User: The target is bacterial 2-amino-3-ketobutyrate coenzyme A ligase: MRQRSRPYLFSNTLAPAVAAGSIKAIELIENDTFLRDKLFENTKLFASLISDIGLEAEFKGSPIIPIMLYDEHKAVKMARLMYESGVYVVAFSYPVVPKGKARIRTQMSAALSTDDIRFVVEKFKEAKAKM

The starting minibinder is: QHHRLSRAERRARRREFLAQARDLLRRVDRLPESAPIGAVVLKLDLNGERFIFFGGSSKREARAAIEAAIRRVRRLLQ

Predicted complex (target, then binder):
């Protein structure tokens, strides 16, 4: 009985009818083939939907999707608008990335539903409109 | 916005979340620096409002996202 903890805030997933206090979270994922396939599908969907709303997403076969904004102040403003709307993302700018290549870096997860992905993209659309 | 949870129920859910988030932070902190963490994403559904926190795949990024979620829960379930 050495390991008492189970890894996952997944066990905290609640039905949509719960009015408040429901918390869903995602386990750390290592090389699980099933989860890897879902991750890839989620990543392709996200990149496609981001492109549909007119943002530049670089999909290169990786679950890491940079949304290119180039200008540091635009990247910071969009990340702030996203956080205010309920989605925590991080802007990357010089010196972490080259000057003039600022971006918001997202990383997809197999635990995101299609509906979650659409929710995130809708918030990016709203943020873009406020730029 | 109508809440159906009592004050006691909100406090209990807040405590449960905070305990789980602290356990997750400890698990992240115990990983070797060279270990791949995978994607850390937290989902929070409070009174019909959805929150998603992207933590990336480094210990620093994962910790930052978990802490951001903790701060949001503390404000919303006080």
């Amino acid at each position: 009985m050495r390991q008492r903890s189970r890894p996952y805030l997944f066990s905290n997933t609640l039905a949509p009818a719960v009015a408040a206090g429901s918390i869903k979270a995602i386990e750390l994922i290592e090389n699980d083939t099933f989860l890897r396939d879902k991750l890839f599908e989620n990543t392709k969907l996200f990149a496609s939907l981001i492109s549909d709303i007119g943002l530049e997403a670089e999909f290169k076969g990786s679950p890491i999707i940079p949304i290119m904004l180039y200008d540091e102040h635009k990247a910071v403003k969009m990340a702030r608008l996203m956080y205010e709307s309920g989605v925590y993302v991080v802007a990357f700018s010089y010196p972490v990335v080259p000057k003039g290549k600022a971006r918001i870096r997202t990383q997809m997860s197999a635990a995101l539903s299609t509906d979650d992905i659409r929710f995130v993209v809708e918030k990016f659309k709203e943020a873009k409109a406020k730029m | 916005q109508h809440h159906r949870l009592s004050r006691a129920e909100r406090r209990a859910r807040r405590r449960e979340f905070l305990a789980q988030a602290r356990d997750l932070l400890r698990r992240v902190d115990r990983l070797p620096e060279s270990a791949p963490i995978g994607a850390v994403v937290l989902k929070l559904d409070l009174n019909g409002e959805r929150f998603i926190f992207f933590g990336g795949s480094s210990k620093r990024e994962a910790r930052a996202a978990i802490e951001a979620a903790i701060r949001r829960v503390r404000r919303l379930l006080q």

Model: All structures and outcomes here are computed predictions rather than measurements.

User: Binder Lys43 forms a salt bridge with target Asp116 and hydrogen-bonds to the backbone of target Ala111. Would K43E tighten or loosen the grip?

Model: Loosen it, the predictions say. The glutamate sits near target Asp116, so repulsion probably replaces attraction. The starting design remains the best design so far.

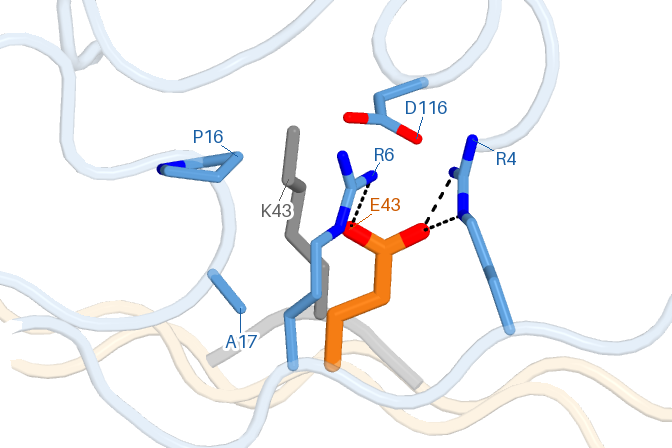
K43E near target Asp116, with the old side chain gray, the new one orange and target residues blue. Dashes in these pictures mark polar contacts in a single prediction; only those that persist from model to model count as bonds in the text.

User: Binder Arg75 only grazes target Tyr83. Is my colleague right that R75K binds more poorly?

Model: No, predicted binding is comparable. Lysine makes no lasting contact, but there is apparently little to lose. The edit is not kept.

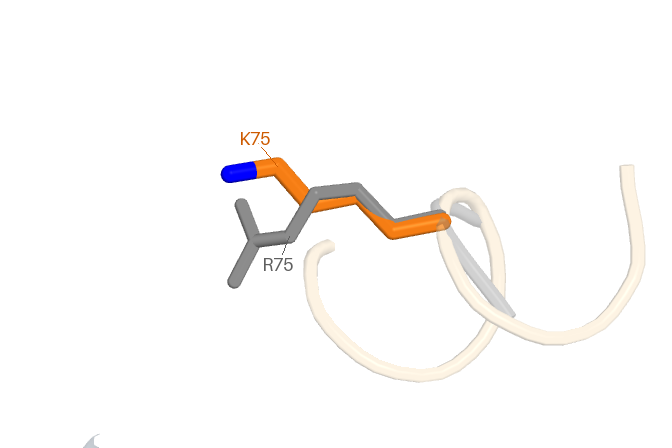
R75K, with no target residue close enough to draw.

User: Ala39, in the binder's first strand, rests against target Gln107 and Ser109. Is A39G a tighter or looser binder?

Model: Neither, as modelled, so alanine stays. Glycine hardly reaches target Gln107, but a new hydrogen bond to it from binder Gly38's backbone may compensate.

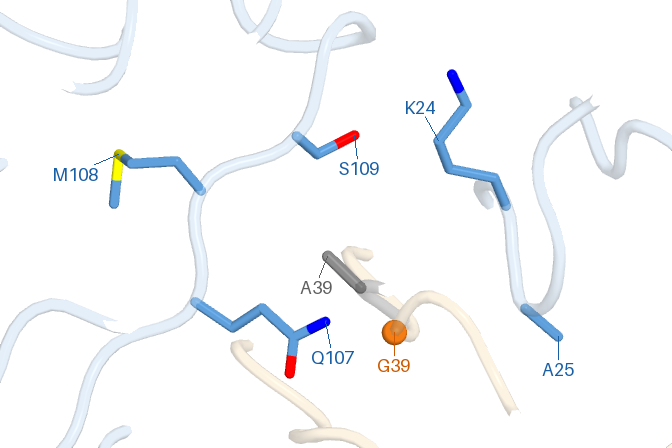
A39G beside target Gln107 and Ser109.

User: Binder His3 brushes target Ala20, and binder Leu44 contacts target Ile23. Binder Arg50 pairs with target Asp115 and Asp116, and binder Glu61 with target Arg105. Predict the consequence of H3F/L44K/R50V/E61D.

Model: Probably much weaker engagement, with no reliable bound structure predicted. Losing Arg50's charge and making a hydrophobic contact charged could both hurt, but no edit is isolated. None is kept.

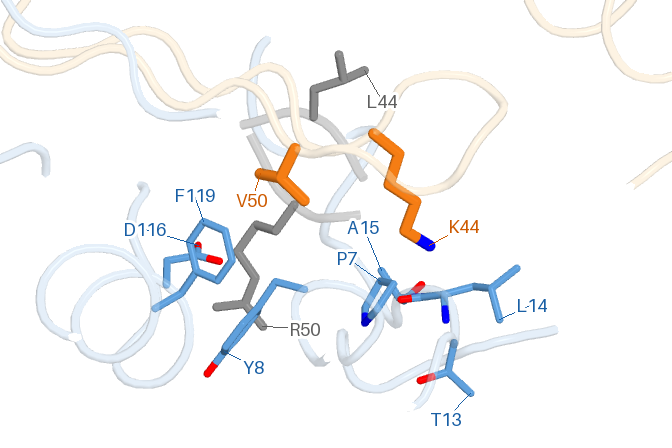
R50V and L44K, with target Thr13, Leu14, Asp116 and Phe119.

User: Binder Gly38 lightly touches target Ile29 and Gln107. Does G38F make the binder less sticky?

Model: No, it is predicted to be about equally sticky. The ring only skims target Gln107, apparently finding no pocket to fill, so glycine stays.

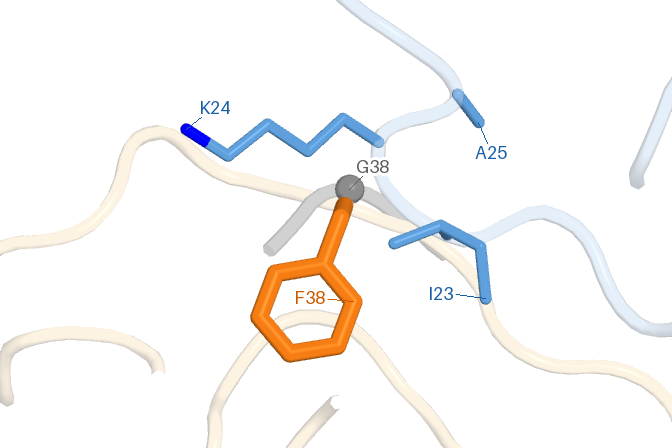
G38F near target Ile23, Lys24 and Ala25.

User: Phe53, in the binder's second strand, lies against target Tyr88. How does F53L change predicted affinity?

Model: Predicted affinity falls sharply. Leucine still meets target Tyr88, but the binder shifts and its Ile52 leaves target Leu112. A flat aromatic ring probably seats the strand better, so phenylalanine stays.

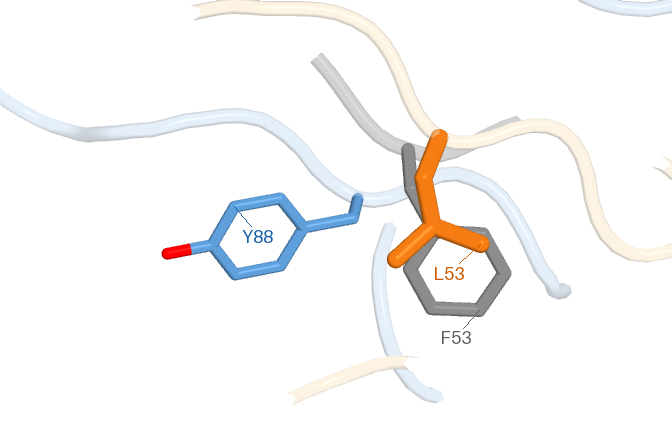
F53L against target Tyr88.

User: Back at binder Lys43, which bonds with target Ala111 and Asp116, would K43R tighten or loosen the grip?

Model: Likely neither, by prediction. Arginine preserves the salt bridge, though not the hydrogen bond to target Ala111. Alongside K43E, this suggests that positive charge is what matters. Lysine stays.

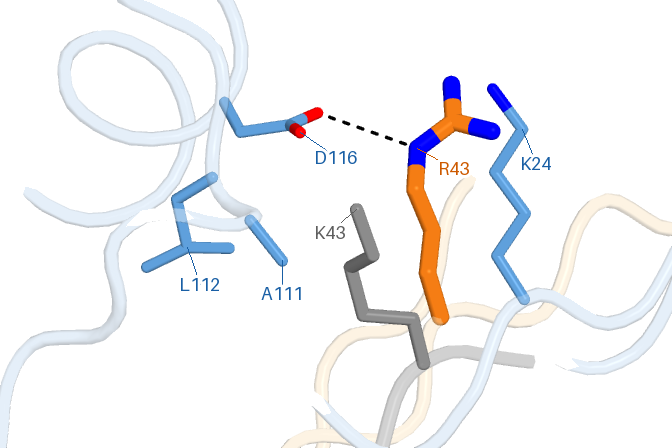
K43R near target Ala111 and Asp116.

User: Binder Val40 grazes target Leu28, binder Val41 meets target Ser109, and binder Arg50 pairs with target Asp115 and Asp116. Binder Ile52 covers target Leu112 and Phe119 while its backbone bonds to target Gly86 and Tyr88. Does V40L/V41A/R50Q/I52T bind more poorly, as my colleague thinks?

Model: Yes, far more poorly in the predictions, which settle on no dependable complex. Removing charge and hydrophobic bulk together may undermine both strands, though the culprit is unclear. The set is dropped.

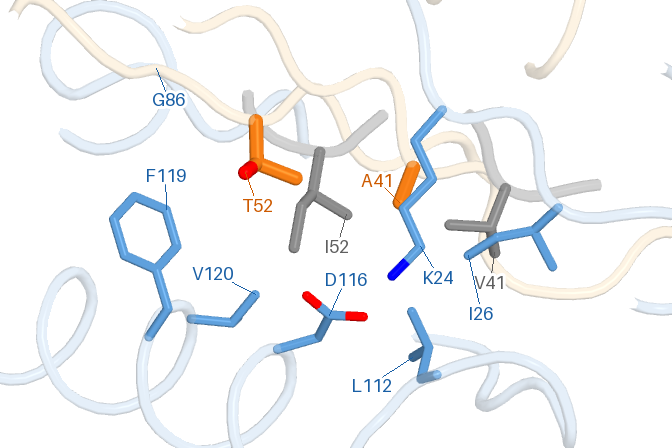
I52T and V41A, with target Ile26, Leu112 and Phe119.

User: Returning to binder Ala39, against target Gln107 and Ser109, is A39P tighter or looser?

Model: Tighter, as computed, and it becomes the best design so far. Proline contacts target Gln107, yet some contacts elsewhere disappear, so contacts don't explain the gain. Its ring may stiffen the backbone in a useful shape.

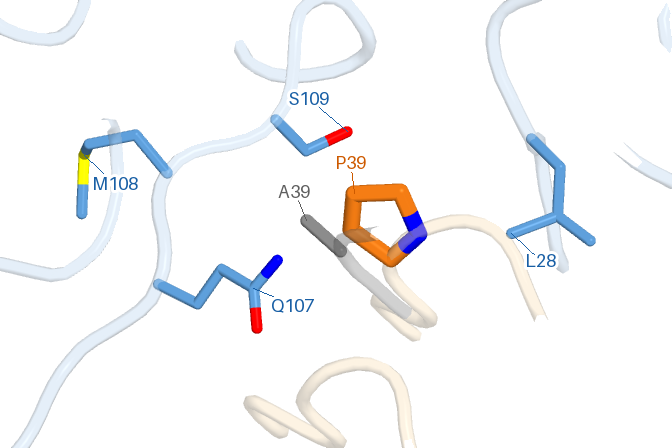
A39P beside target Gln107, Met108 and Ser109.

User: Binder Gln20 now grazes target Thr13, while binder Asp45 and Asn47 have no steady partners. Binder Phe54 contacts target Val87, Val89, Met108, Leu112 and Val120. Predict the consequence of Q20N/D45R/N47G/F54L.

Model: Stronger engagement is predicted, making this candidate the best design so far. Binder Asn20 meets target Val18, binder Arg45 forms a salt bridge with target Asp115, and binder Gly47 stays clear. Binder Leu54 keeps only target Leu112 from that hydrophobic cluster, plus a backbone bond to target Tyr88. The binder shifts, and its Lys43 gains backbone pairing with target Ser22. Better charge matching and strand pairing may help, but no single edit can be credited.

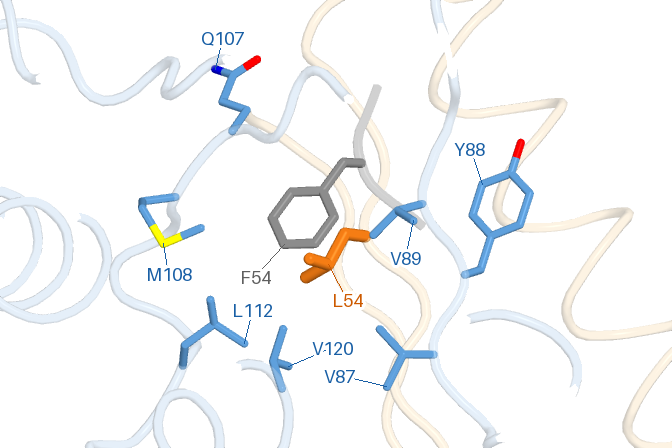
F54L among target Val87, Tyr88, Val89 and Leu112.

User: Binder Arg27 hydrogen-bonds to target Thr13's backbone, and binder Ile37 contacts target Leu14. Binder loop residues Pro32 and Ala35 have no steady contacts. Does R27H/P32I/A35S/I37V make it less sticky?

Model: Yes, much less, as modelled, and it is dropped. None of the new residues holds the target, and the binder's first strand loses backbone pairing with target Ser22 and Lys24. Shorter side chains at 27 and 37 may fall short, or the loop may change shape.

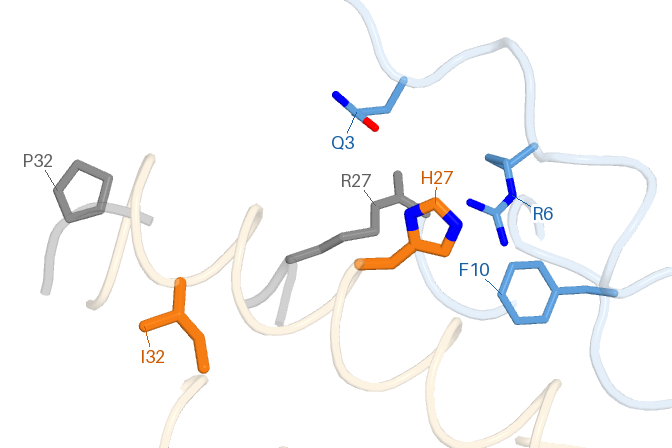
R27H and P32I, with target Gln3, Arg6 and Phe10.

User: Binder Leu42 contacts target Ile23, binder Phe51 lies on target Gly86, and binder Ala64 skims target Tyr88. Binder Pro32 has no partner. How does P32V/L42A/F51H/A64G change predicted affinity?

Model: Predicted affinity drops steeply, so the set is rejected. Binder His51 hydrogen-bonds to target Tyr88, but binder Ala42 no longer holds target Ile23, and binder Val32 and Gly64 make no stable contact. Lost hydrophobic packing, or glycine loosening the binder's second helix, could contribute.

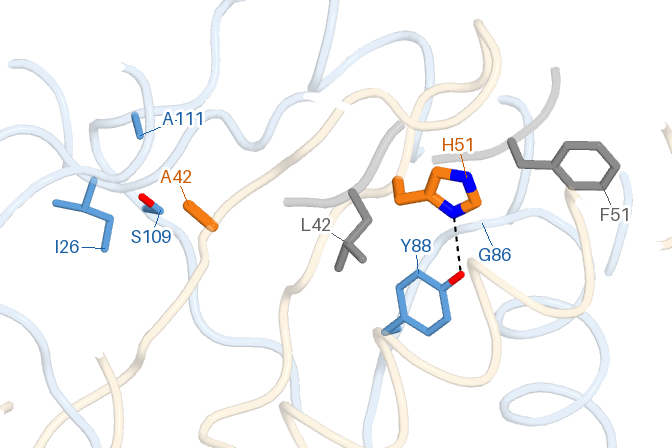
L42A and F51H, with target Gly86, Tyr88, Ser109 and Ala111.

User: Arg72, in the binder's second helix, leans on target Tyr83 and hydrogen-bonds to target Glu84's backbone. Would R72Y tighten or loosen the grip?

Model: Loosen it, by prediction, so arginine stays. Tyrosine retains both contacts and adds target Gly86, so local contacts don't explain the loss. The binder shifts, giving up hydrogen bonds to target Thr13 and Lys24, which may outweigh the addition.

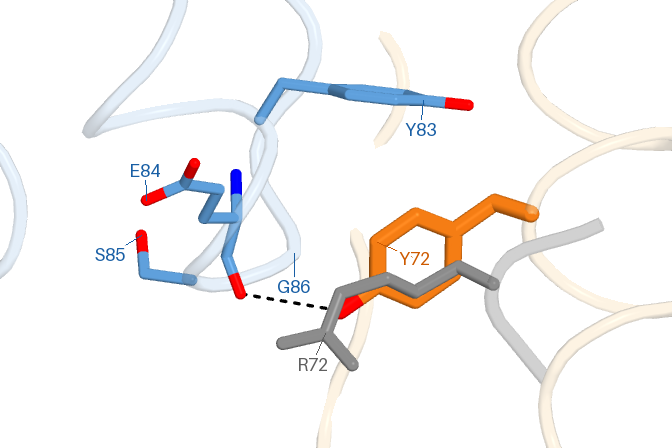
R72Y beside target Tyr83, Glu84 and Gly86.

User: Binder Asn20 meets target Val18, and binder Ile52 contacts target Asp116, Phe119 and Val120. Binder Phe53 and Arg72 rest on target Tyr88 and Tyr83, respectively. Is my colleague right that N20H/I52V/F53M/R72Q binds more poorly?

Model: Yes, predicted binding is far weaker, and the set is dropped. Binder His20 loses its contact, and binder Val52 leaves target Asp116. Binder Met53 and Gln72 still meet their tyrosines. Given F53L, removing that ring is a plausible but unproven cause.

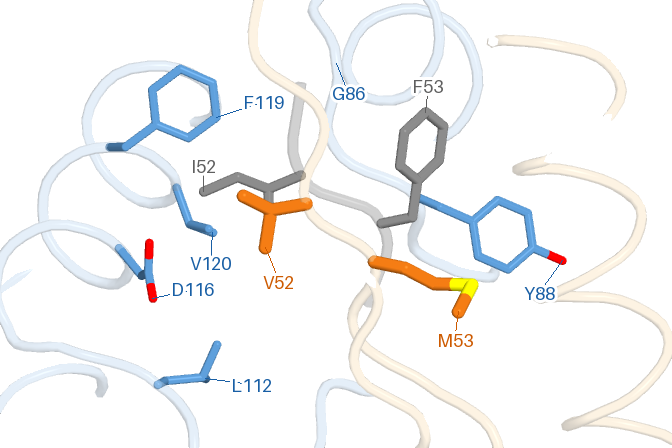
I52V and F53M, with target Tyr88, Phe119 and Val120.

User: Binder Asn20, in the first helix, contacts target Val18. Is N20L tighter or looser?

Model: Looser, as computed, so asparagine stays. Leucine meets target Pro7 instead, and binder Phe17 and Arg27 lose their hold on target Gly21, Ile23 and Thr13. A compact polar side chain may let this helix sit better.

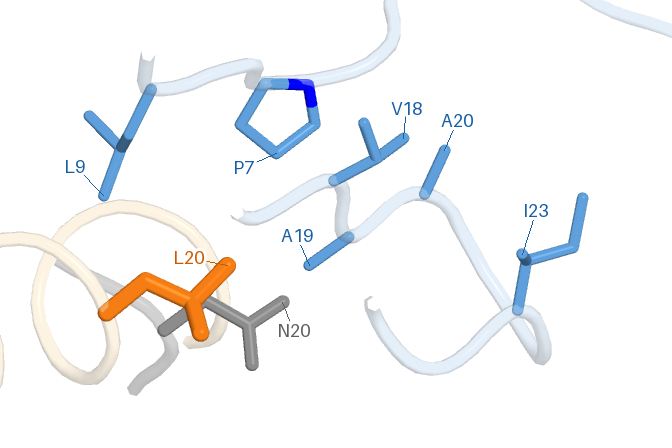
N20L near target Pro7, Val18 and Ile23.

User: Binder Phe51 lies on target Gly86. Predict the consequence of F51M.

Model: Weaker engagement is expected, so phenylalanine stays. Methionine still touches target Gly86, but binder Phe17 and Arg27 again lose contacts. A rigid ring may lie better over glycine's exposed backbone, though the link to those distant losses is uncertain.

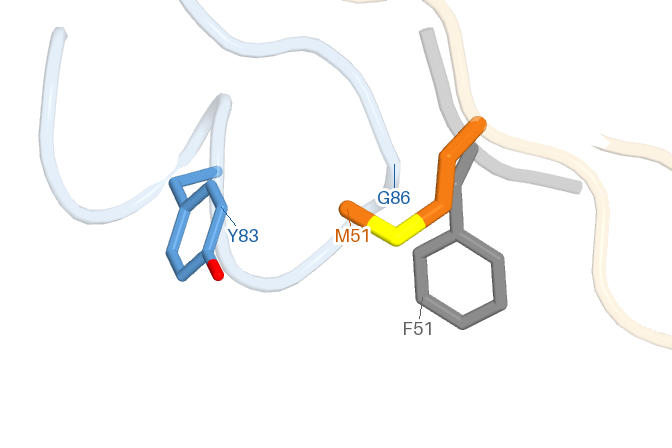
F51M near target Tyr83 and Gly86.

User: Binder Pro39 now contacts target Ile26, Gln107 and Ser109, and binder Leu42 meets target Ile23. Binder Arg72 holds target Tyr83 and Glu84, while binder Glu67 has no partner. Does P39A/L42I/E67R/R72M make it less sticky?

Model: Yes, the predicted loss is large, and the set is rejected. Binder Ala39 keeps only target Gln107, and binder Met72 only target Tyr83. Binder Ile42 and Arg67 make no steady contact. Undoing the helpful proline probably contributes, though the edits cannot be separated.

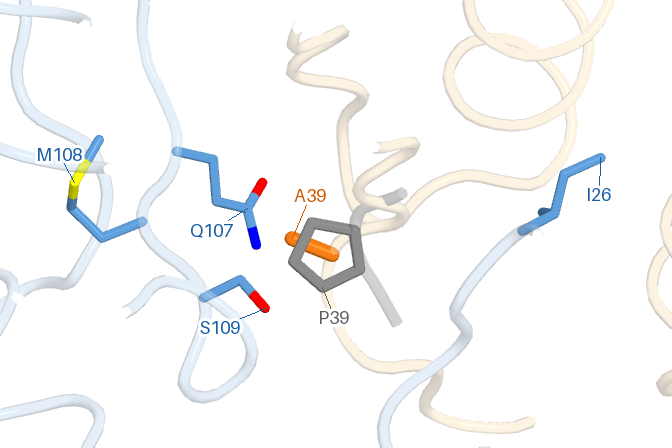
P39A near target Ile26, Gln107 and Ser109.

User: Which design is best overall, and what does this target want?

Model: The best carries Q20N/A39P/D45R/N47G/F54L, with a confidently modelled interface and far better predicted binding than the start: QHHRLSRAERRARRREFLANARDLLRRVDRLPESAPIGPVVLKLRLGGERFIFLGGSSKREARAAIEAAIRRVRRLLQ

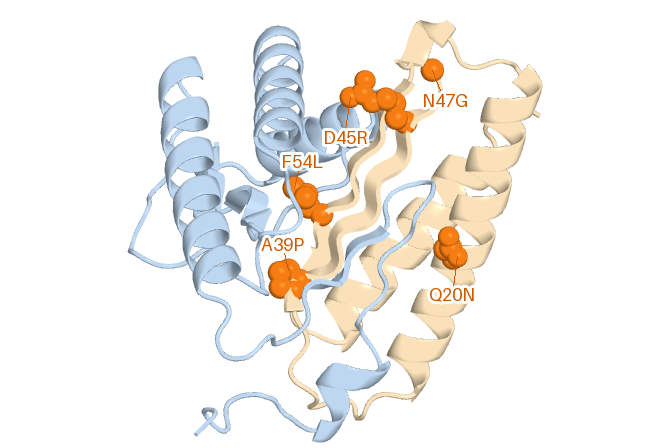
The final complex, with the target pale blue, the binder pale orange and changed side chains as orange spheres.

The predictions favor two binder strands pairing with the target's backbone: positions 41 and 43 with target Lys24 and Ser22, and positions 52 and 54 with target Gly86 and Tyr88. They prefer proline at binder position 39, aromatic rings at 51 and 53, and lysine or arginine at 43, facing target Asp116. In the binder's helices, asparagine beats leucine at 20, and arginine beats tyrosine at 72.

Less certain, because they change only in groups, are the binder's arginines at 45 and 50 by the target's acidic patch, its Arg27 by target Thr13, and its hydrophobic residues at 42, 52 and 54. The predictions argue against placing negative charge near target Asp116, replacing the second strand's rings with flexible side chains, or stripping several packing contacts at once.